The target is a DUF4180 domain-containing protein from Nocardiaceae.

Target sequence: MTTFQPTTKGDELMVYDDTGDPVEALDAIGATWGHEVAAVAIPISRLPPGFLDLSTGVAGEYLQKMVQYKVLIAIVGDISTEVGRSEPLAAFVRESNRGRHVWFVNTVDDVHARVA

Starting nanobody, numbered sequentially along the chain: QVQLVESGGGLVQAGGSLRLSCAASGYTDGIIIRGWFRQAPGKEREGVAAMLTLDDVRLYADSVKGRFTISRDKGKNTVYLQMDSLKPEDTATYYCAAQVTDDDFKFSYQWGQGTQVTVSS

Predicted complex (target, then binder):
Amino acid sequence: MTTFQPTTKGDELMVYDDTGDPVEALDAIGATWGHEVAAVAIPISRLPPGFLDLSTGVAGEYLQKMVQYKVLIAIVGDISTEVGRSEPLAAFVRESNRGRHVWFVNTVDDVHARVA
Amino acid sequence: QVQLVESGGGLVQAGGSLRLSCAASGYTDGIIIRGWFRQAPGKEREGVAAMLTLDDVRLYADSVKGRFTISRDKGKNTVYLQMDSLKPEDTATYYCAAQVTDDDFKFSYQWGQGTQVTVSS
């Protein structure tokens, strides 16, 4: 299920709950239709299997679509265990969070704070 | 800086068909989704159909699924809405729209002028 939460700037966050099947990138992009979406917040549990293992290419393909369509994605959840076990993932998360297009955050409130 | 011009509306009897066209001009690189909304008098504007510009993904409102088909010219800046099995409830002003993003990933919408579709019983 998704909800649209107003931001302080008058646009919306599109927020996925943490239950259900994995959300395909193109379906998330399409769901923005009819809304002014500042960011799409997707919990880790709603991403395709293998997303956090960079060697699978899953994250690369998923995030390439988000960038191609210029949709800001915030990946929500505590991934400290995975980051601690993979330096490539740790580096990717650090570089992503320095940018403006892909964010790894712990909570939806963190997304609200960053888009403010 | 994107202009949208729709055409093809009109008066048609229930069960009939119409095809709407929406031509885009100007700076179209930022368009990520194109589609159609409609608004009947006294009602809120509602989405009807949309398609993603880089992939073959089409979206439809439940009320039109199976009856309406969105499509586009390959390599052109025109989208179409084929409306079959029209009902009086489909009577509305139809607006084409484009979801446009910039390099800061901020969304905005560009709207056409609207074209009237009237379905008589």

All structures and binding outcomes here are predictions from computer-generated interfaces, not measurements.

The first round changes I to K at position 32 in the binder's CDR1, where isoleucine rests on target Y69, and G to H at position 35, where glycine only grazes target W33. Would this pair be expected to mature affinity? No, predicted affinity erodes, and the starting design remains the incumbent, the best so far. K32 still meets Y69 and H35 makes little contact, but binder I33 and F37 lose their hold on W33. Added bulk may disturb the packing around that tryptophan, though neither substitution can be blamed alone.

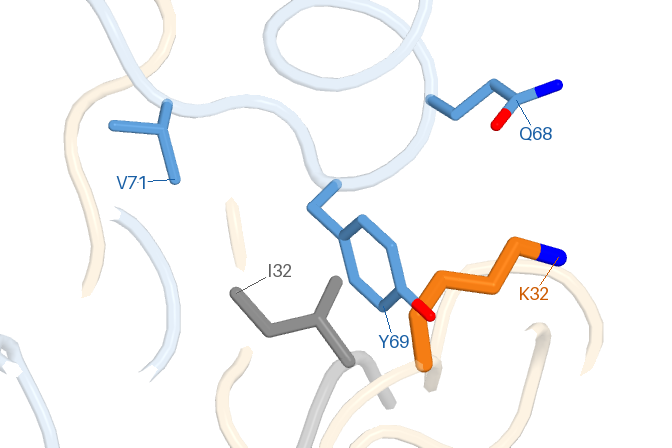
I to K at position 32 near target Q68, Y69 and V71, with the old side chain gray, the new one orange and target residues blue. Each close-up shows one of several predicted models, with close polar atoms joined by dashes; some don't hold up in repeat predictions, and the text doesn't count them.

Does I to L at position 32, again replacing the isoleucine against target Y69, bring about stronger binding? No, modelled binding matches the incumbent's, which stays. L32 keeps Y69 and also reaches target K70, while binder V57 and F107 each give up a contact. The two similar hydrophobic side chains seem to serve about equally well.

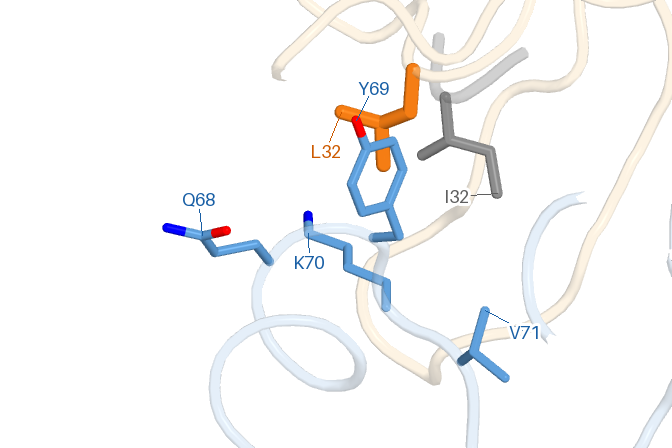
I to L at position 32, with target Q68, Y69, K70 and V71.

Binder Y109, in CDR3, lies along target W33, G34, H35 and E36 and hydrogen-bonds to the backbone of T32, G34 and H35. What happens if we go with Y to G at position 109? Predicted binding gets far weaker. Glycine makes no lasting contact, the binder shifts on the target, and its Q99 lets go of T32 and W33. The tyrosine probably anchors CDR3 by combining a broad ring with hydrogen bonding.

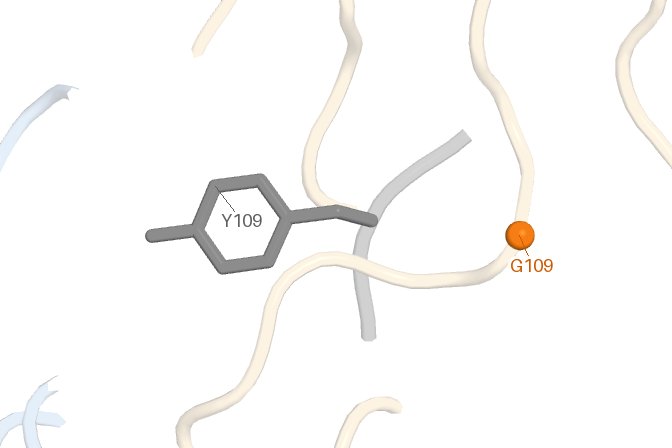
Y to G at position 109, with the old binder overlaid on the new pose and no target residue near enough to draw.

The next round pairs Y to F at position 109, the same tyrosine, with F to K at position 105, whose CDR3 ring sits among target V67, K70, V71, L72 and H101. How does this variant stack up against the incumbent? Far behind it in predicted binding. F109 retains only W33 and, lacking a hydroxyl, none of the hydrogen bonds. K105 finds no stable partner, and binder D103 loses its salt bridge to K70. Either substitution could account for the drop.

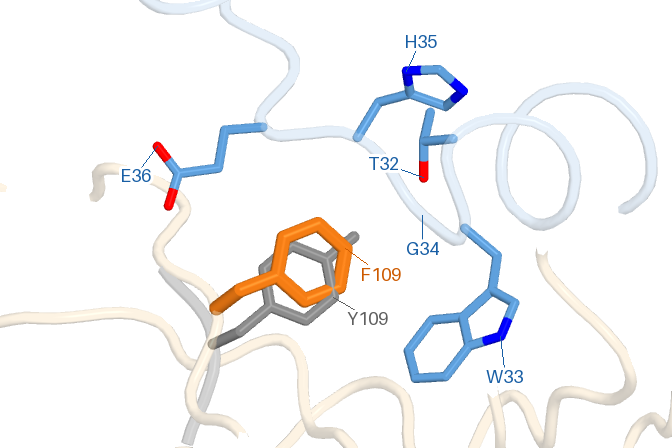
Y to F at position 109, with target T32 through E36.

Binder I32 touches target Y69, and L54 in CDR2 packs against target Q68 and Y69. How do I to D at position 32 and L to H at position 54 change affinity? They probably lower it. D32 gains a salt bridge to target K70 and H54 keeps the leucine's contacts, but binder Q99 leaves T32 and W33. The new salt bridge may not repay the cost of putting two polar groups beside the Y69 ring.

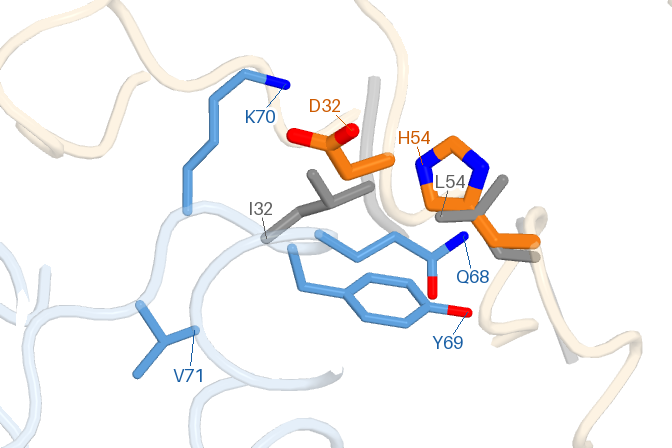
L to H at position 54 and I to D at position 32, with target Q68, Y69, K70 and V71.

Would Y to H at position 109, replacing the tyrosine that spans target T32 through E36, count as affinity-maturing? No, computed affinity erodes sharply. Histidine still lies against W33, G34 and H35, but it keeps only the hydrogen bond to G34 and misses E36. Binder Q99 also loses its bond to T32. In this setting, the shorter ring appears to leave too much of the polar network unsatisfied.

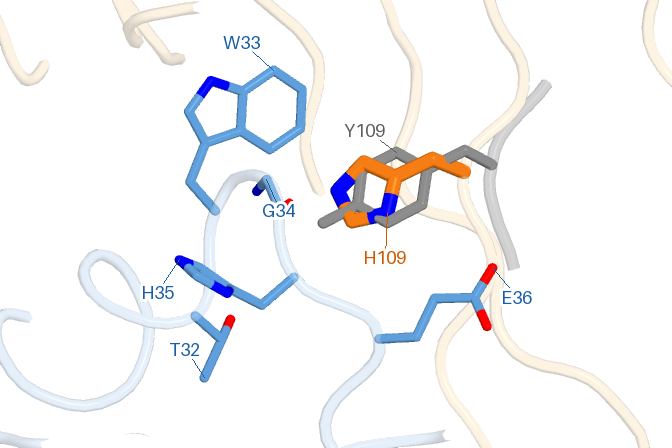
Y to H at position 109, with target T32 through E36.

Binder T53 in CDR2 just brushes target Y69, while Q99 in CDR3 hydrogen-bonds to target T32 and lies against W33. Do T to I at position 53 and Q to Y at position 99 strengthen binding? No, predicted binding weakens greatly. I53 remains marginal, and Y99 abandons both partners to skim Y69 and K70. A bulky ring may not fit where the slim amide does, though the two substitutions are not tested separately.

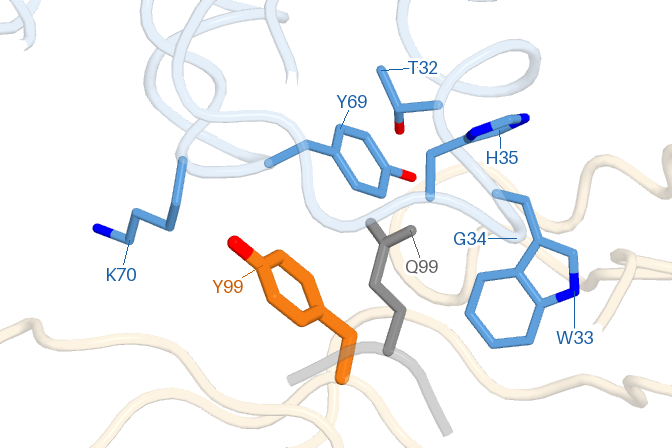
Q to Y at position 99, with target T32 through H35, Y69 and K70.

What happens if we go with T to K at position 101, where the CDR3 threonine rests against target K70? Very little: modelled binding is roughly unchanged, and the starting design stands. K101 keeps that contact and adds a hydrogen bond to the K70 backbone, but binder F105 and F107 lose some packing. The gain and the losses may cancel.

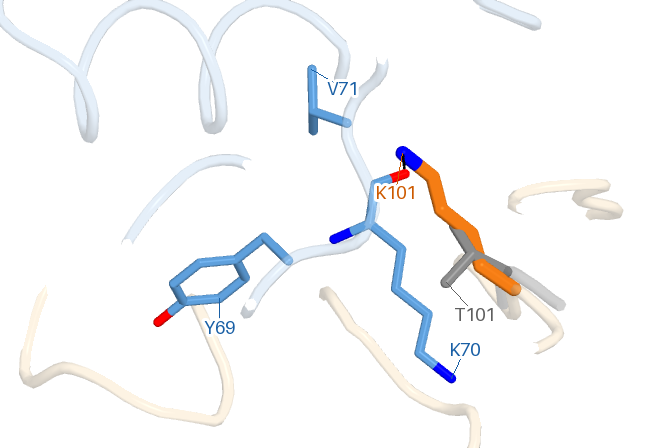
T to K at position 101, with target Y69, K70 and V71.

This round combines I to L at position 32, beside target Y69, with V to Y at position 57, where the CDR2 valine touches target L26. How does the variant compare with the incumbent? It comes out ahead in predicted binding, and both substitutions are carried forward. L32 stays on Y69, while Y57 covers L26 and extends to target D27, adding packing and a hydrogen bond. Since L32 alone is neutral, the gain likely comes from the tyrosine reaching a carboxylate that valine cannot.

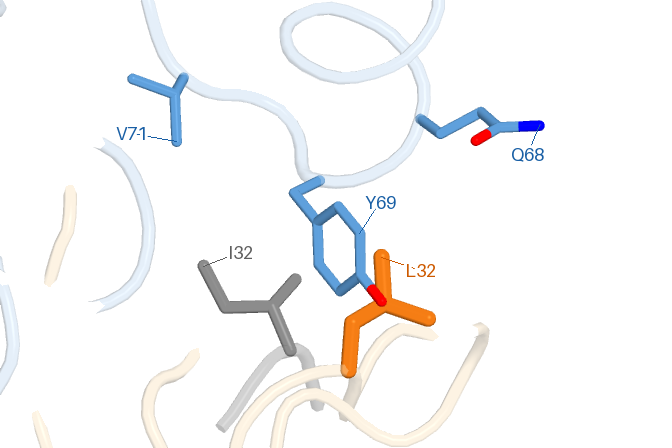
I to L at position 32, with target Q68, Y69 and V71.

In the new incumbent, K106 in CDR3 has no consistent contact with the target. How does K to S at position 106 change affinity? It probably leaves it unchanged, and the lysine stays. Serine finds no partner either, so this side chain seems to contribute little.

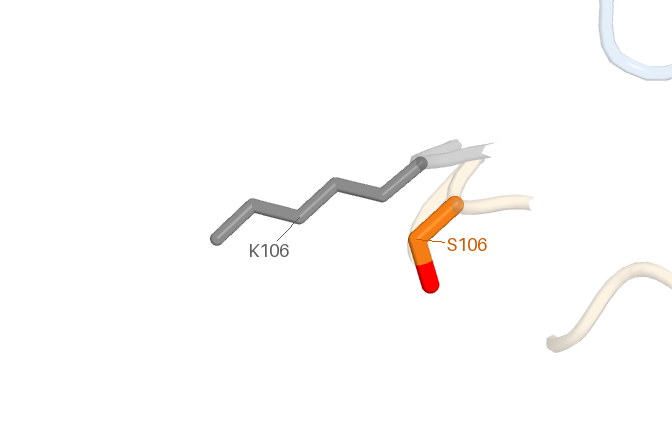
K to S at position 106, with no target residue near enough to draw.

Binder L52 in CDR2 nestles among target L26, I29, G30 and Y69, and F105 now contacts target K70, V71 and H101. Would L to Y at position 52 with F to Y at position 105 mature affinity? No, it erodes in the prediction. Y52 hydrogen-bonds to the backbone of L26 and G30, and Y105 adds L72 to its neighbors, although binder W36 loses a backbone bond to W33. These contacts do not readily explain the decline.

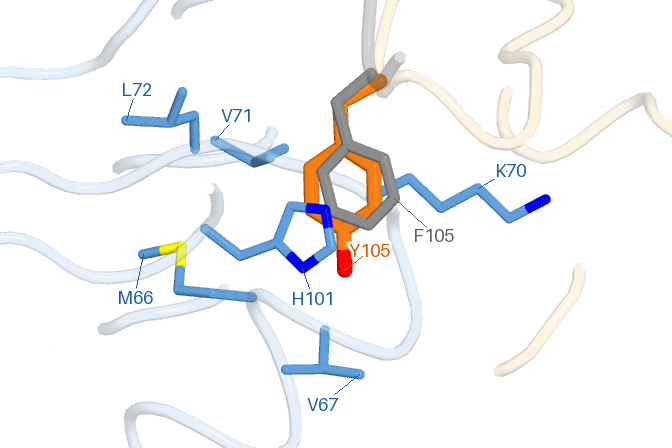
F to Y at position 105, with target M66, V67, K70, V71, L72 and H101.

Binder D55 in CDR2 forms a salt bridge with target K65, packs against L26 and Y69, and hydrogen-bonds to Y69 through both side chain and backbone. Does D to M at position 55 give stronger binding? No, it is predicted to be far weaker. Methionine touches L26 and K65 and keeps the backbone bond, but the salt bridge and side-chain hydrogen bond vanish. Hydrophobic contact is apparently a poor replacement for a carboxylate that serves two partners.

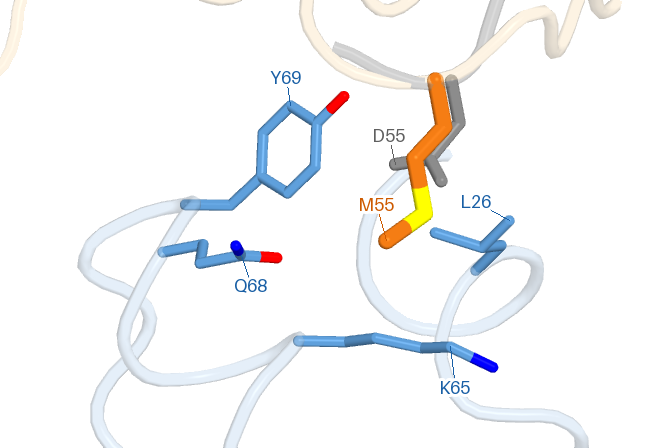
D to M at position 55, with target L26, K65, Q68 and Y69.

What happens with A to V at position 97, where the alanine at the base of CDR3 meets target W33? Computed binding hardly moves, so alanine is kept. Valine contacts the same tryptophan, while binder W36 and A49 lose their backbone bonds to it. There seems to be room for a slightly larger side chain, but no reward.

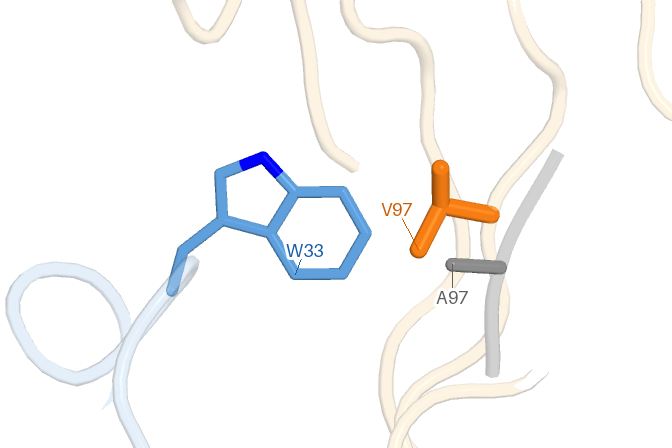
A to V at position 97, with target W33.

How does F to V at position 105, replacing the ring against target K70, V71 and H101, stack up against the incumbent? Roughly level in predicted binding, so the incumbent holds. Valine only grazes K70, but binder F107 picks up that lysine while leaving target V37. The neighboring ring may compensate, and F105 appears less essential than its contacts suggest.

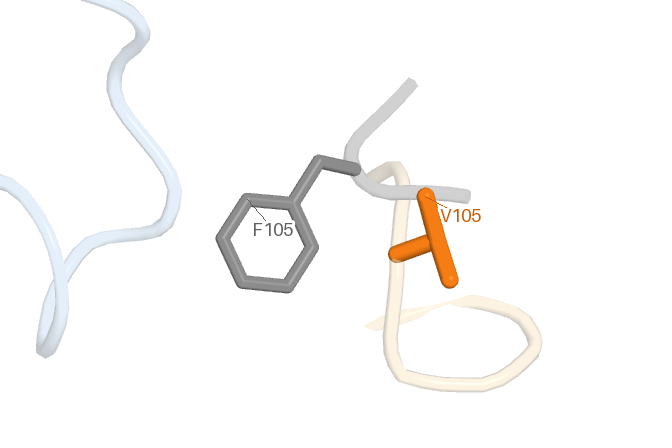
F to V at position 105, with the old binder overlaid on the new pose and no target residue near enough to draw.

Binder L54 lies against target Q68 and Y69, and its backbone hydrogen-bonds to Y69. How does L to F at position 54 change affinity? It probably raises it, and this variant becomes the incumbent. F54 keeps the same partners and the backbone bond, and binder L59 gains contact with target W33. A broader hydrophobic ring may cover this end of the target helix better. Aromaticity alone may not suffice, since the earlier pair containing histidine here falls behind.

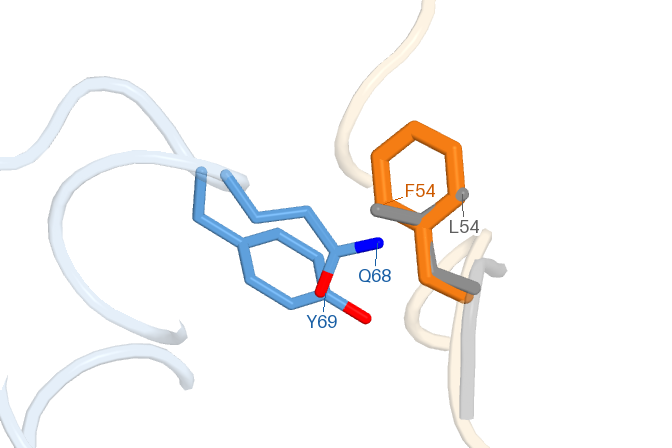
L to F at position 54, with target Q68 and Y69.

In this incumbent's CDR3, D104 has no lasting contact and K106 only skims target K70. Would D to P at position 104 with K to S at position 106 be affinity-maturing? No, predicted affinity stays flat, and neither is adopted. The backbone at P104 hydrogen-bonds to K70 and S106 remains peripheral, while binder F105 and F107 shed contacts. The loop seems to trade one set of modest interactions for another.

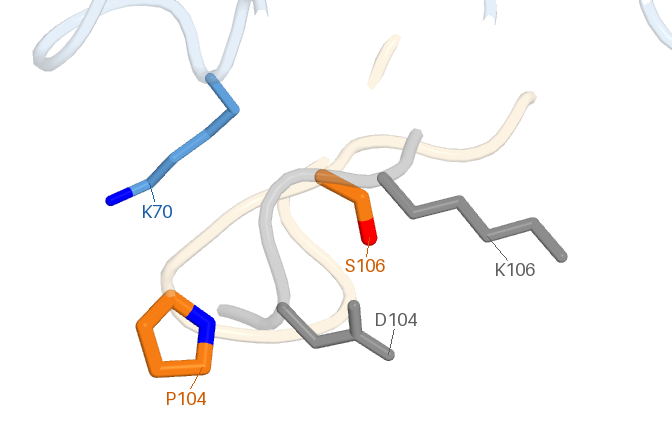
D to P at position 104 and K to S at position 106, with target K70.

Binder T101 touches target K70, and Y109 still spans target T32 through E36. Do T to S at position 101 and Y to H at position 109 bring about stronger binding? No, modelled binding matches the incumbent's, which is retained. S101 stays on K70. H109 again contacts W33, G34 and H35 and bonds to G34, but now also hydrogen-bonds to E36. That may explain why histidine is tolerated here after its earlier steep loss, although the binder also differs at positions 32, 54, 57 and 101.

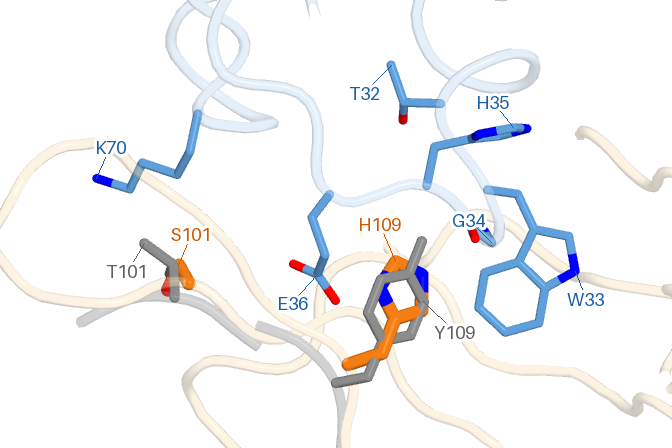
Y to H at position 109 and T to S at position 101, with target T32 through E36 and K70.

What happens if we go with D to S at position 55, replacing the partner of target K65 and Y69, and Y to K at position 109, replacing the ring along target W33 through E36? Predicted binding gets much weaker. S55 makes only glancing contact with L26 and Y69. K109 holds on to W33 and forms a salt bridge with E36, but leaves T32, G34 and H35, and binder Q99 disengages too. One new charge pair seems unable to offset losses at two sites.

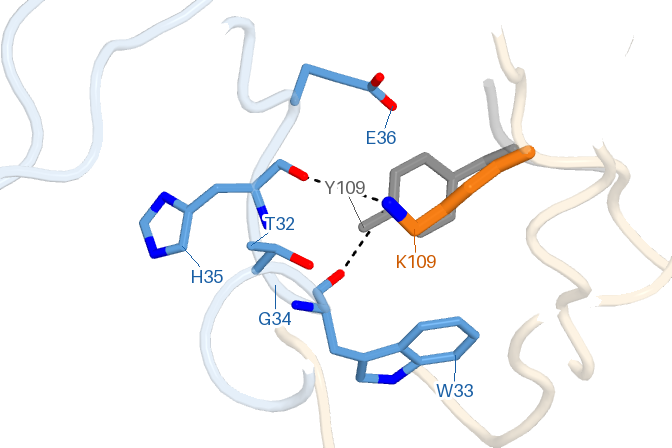
Y to K at position 109, with target T32 through E36.

The best design overall carries I to L at position 32, V to Y at position 57 and L to F at position 54. It is predicted to bind better than the start, with a confidently modelled interface.

Final sequence: QVQLVESGGGLVQAGGSLRLSCAASGYTDGILIRGWFRQAPGKEREGVAAMLTFDDYRLYADSVKGRFTISRDKGKNTVYLQMDSLKPEDTATYYCAAQVTDDDFKFSYQWGQGTQVTVSS

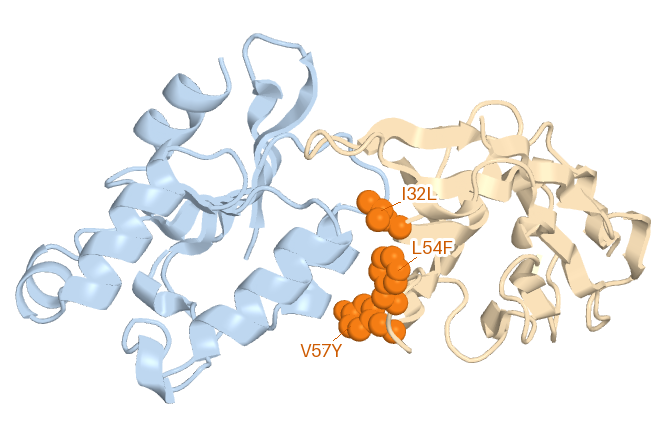
The whole final complex, with the target pale blue, the binder pale orange and the side chains that differ from the start as orange spheres.

The predictions favor a binder that holds both the target's loop around W33 and the helical surface bearing L26, K65 and Y69. At the loop, binder I33, F37, A50, L59 and A97 surround W33, while Q99 hydrogen-bonds to T32. Position 109 is best served by a ring that also makes hydrogen bonds, with tyrosine the dependable choice and histidine tolerated in only one setting.

On the helices, the predictions favor aspartate at binder position 55 for target K65 and Y69, phenylalanine at 54 over Q68 and Y69, and tyrosine at 57 reaching D27. Aliphatic residues suit positions 32 and 52. Positions 101 and 104 to 106 tolerate several substitutions without gaining from them.

The changes to avoid, by these predictions, are removing the carboxylate at 55 or the hydrogen-bonding ring at 109. Charge at 32 and bulk at 35, 52 or 99 are also suspect, though each is seen only alongside another substitution. A new salt bridge or hydrogen bond does not by itself promise better predicted binding, especially when established contacts are lost.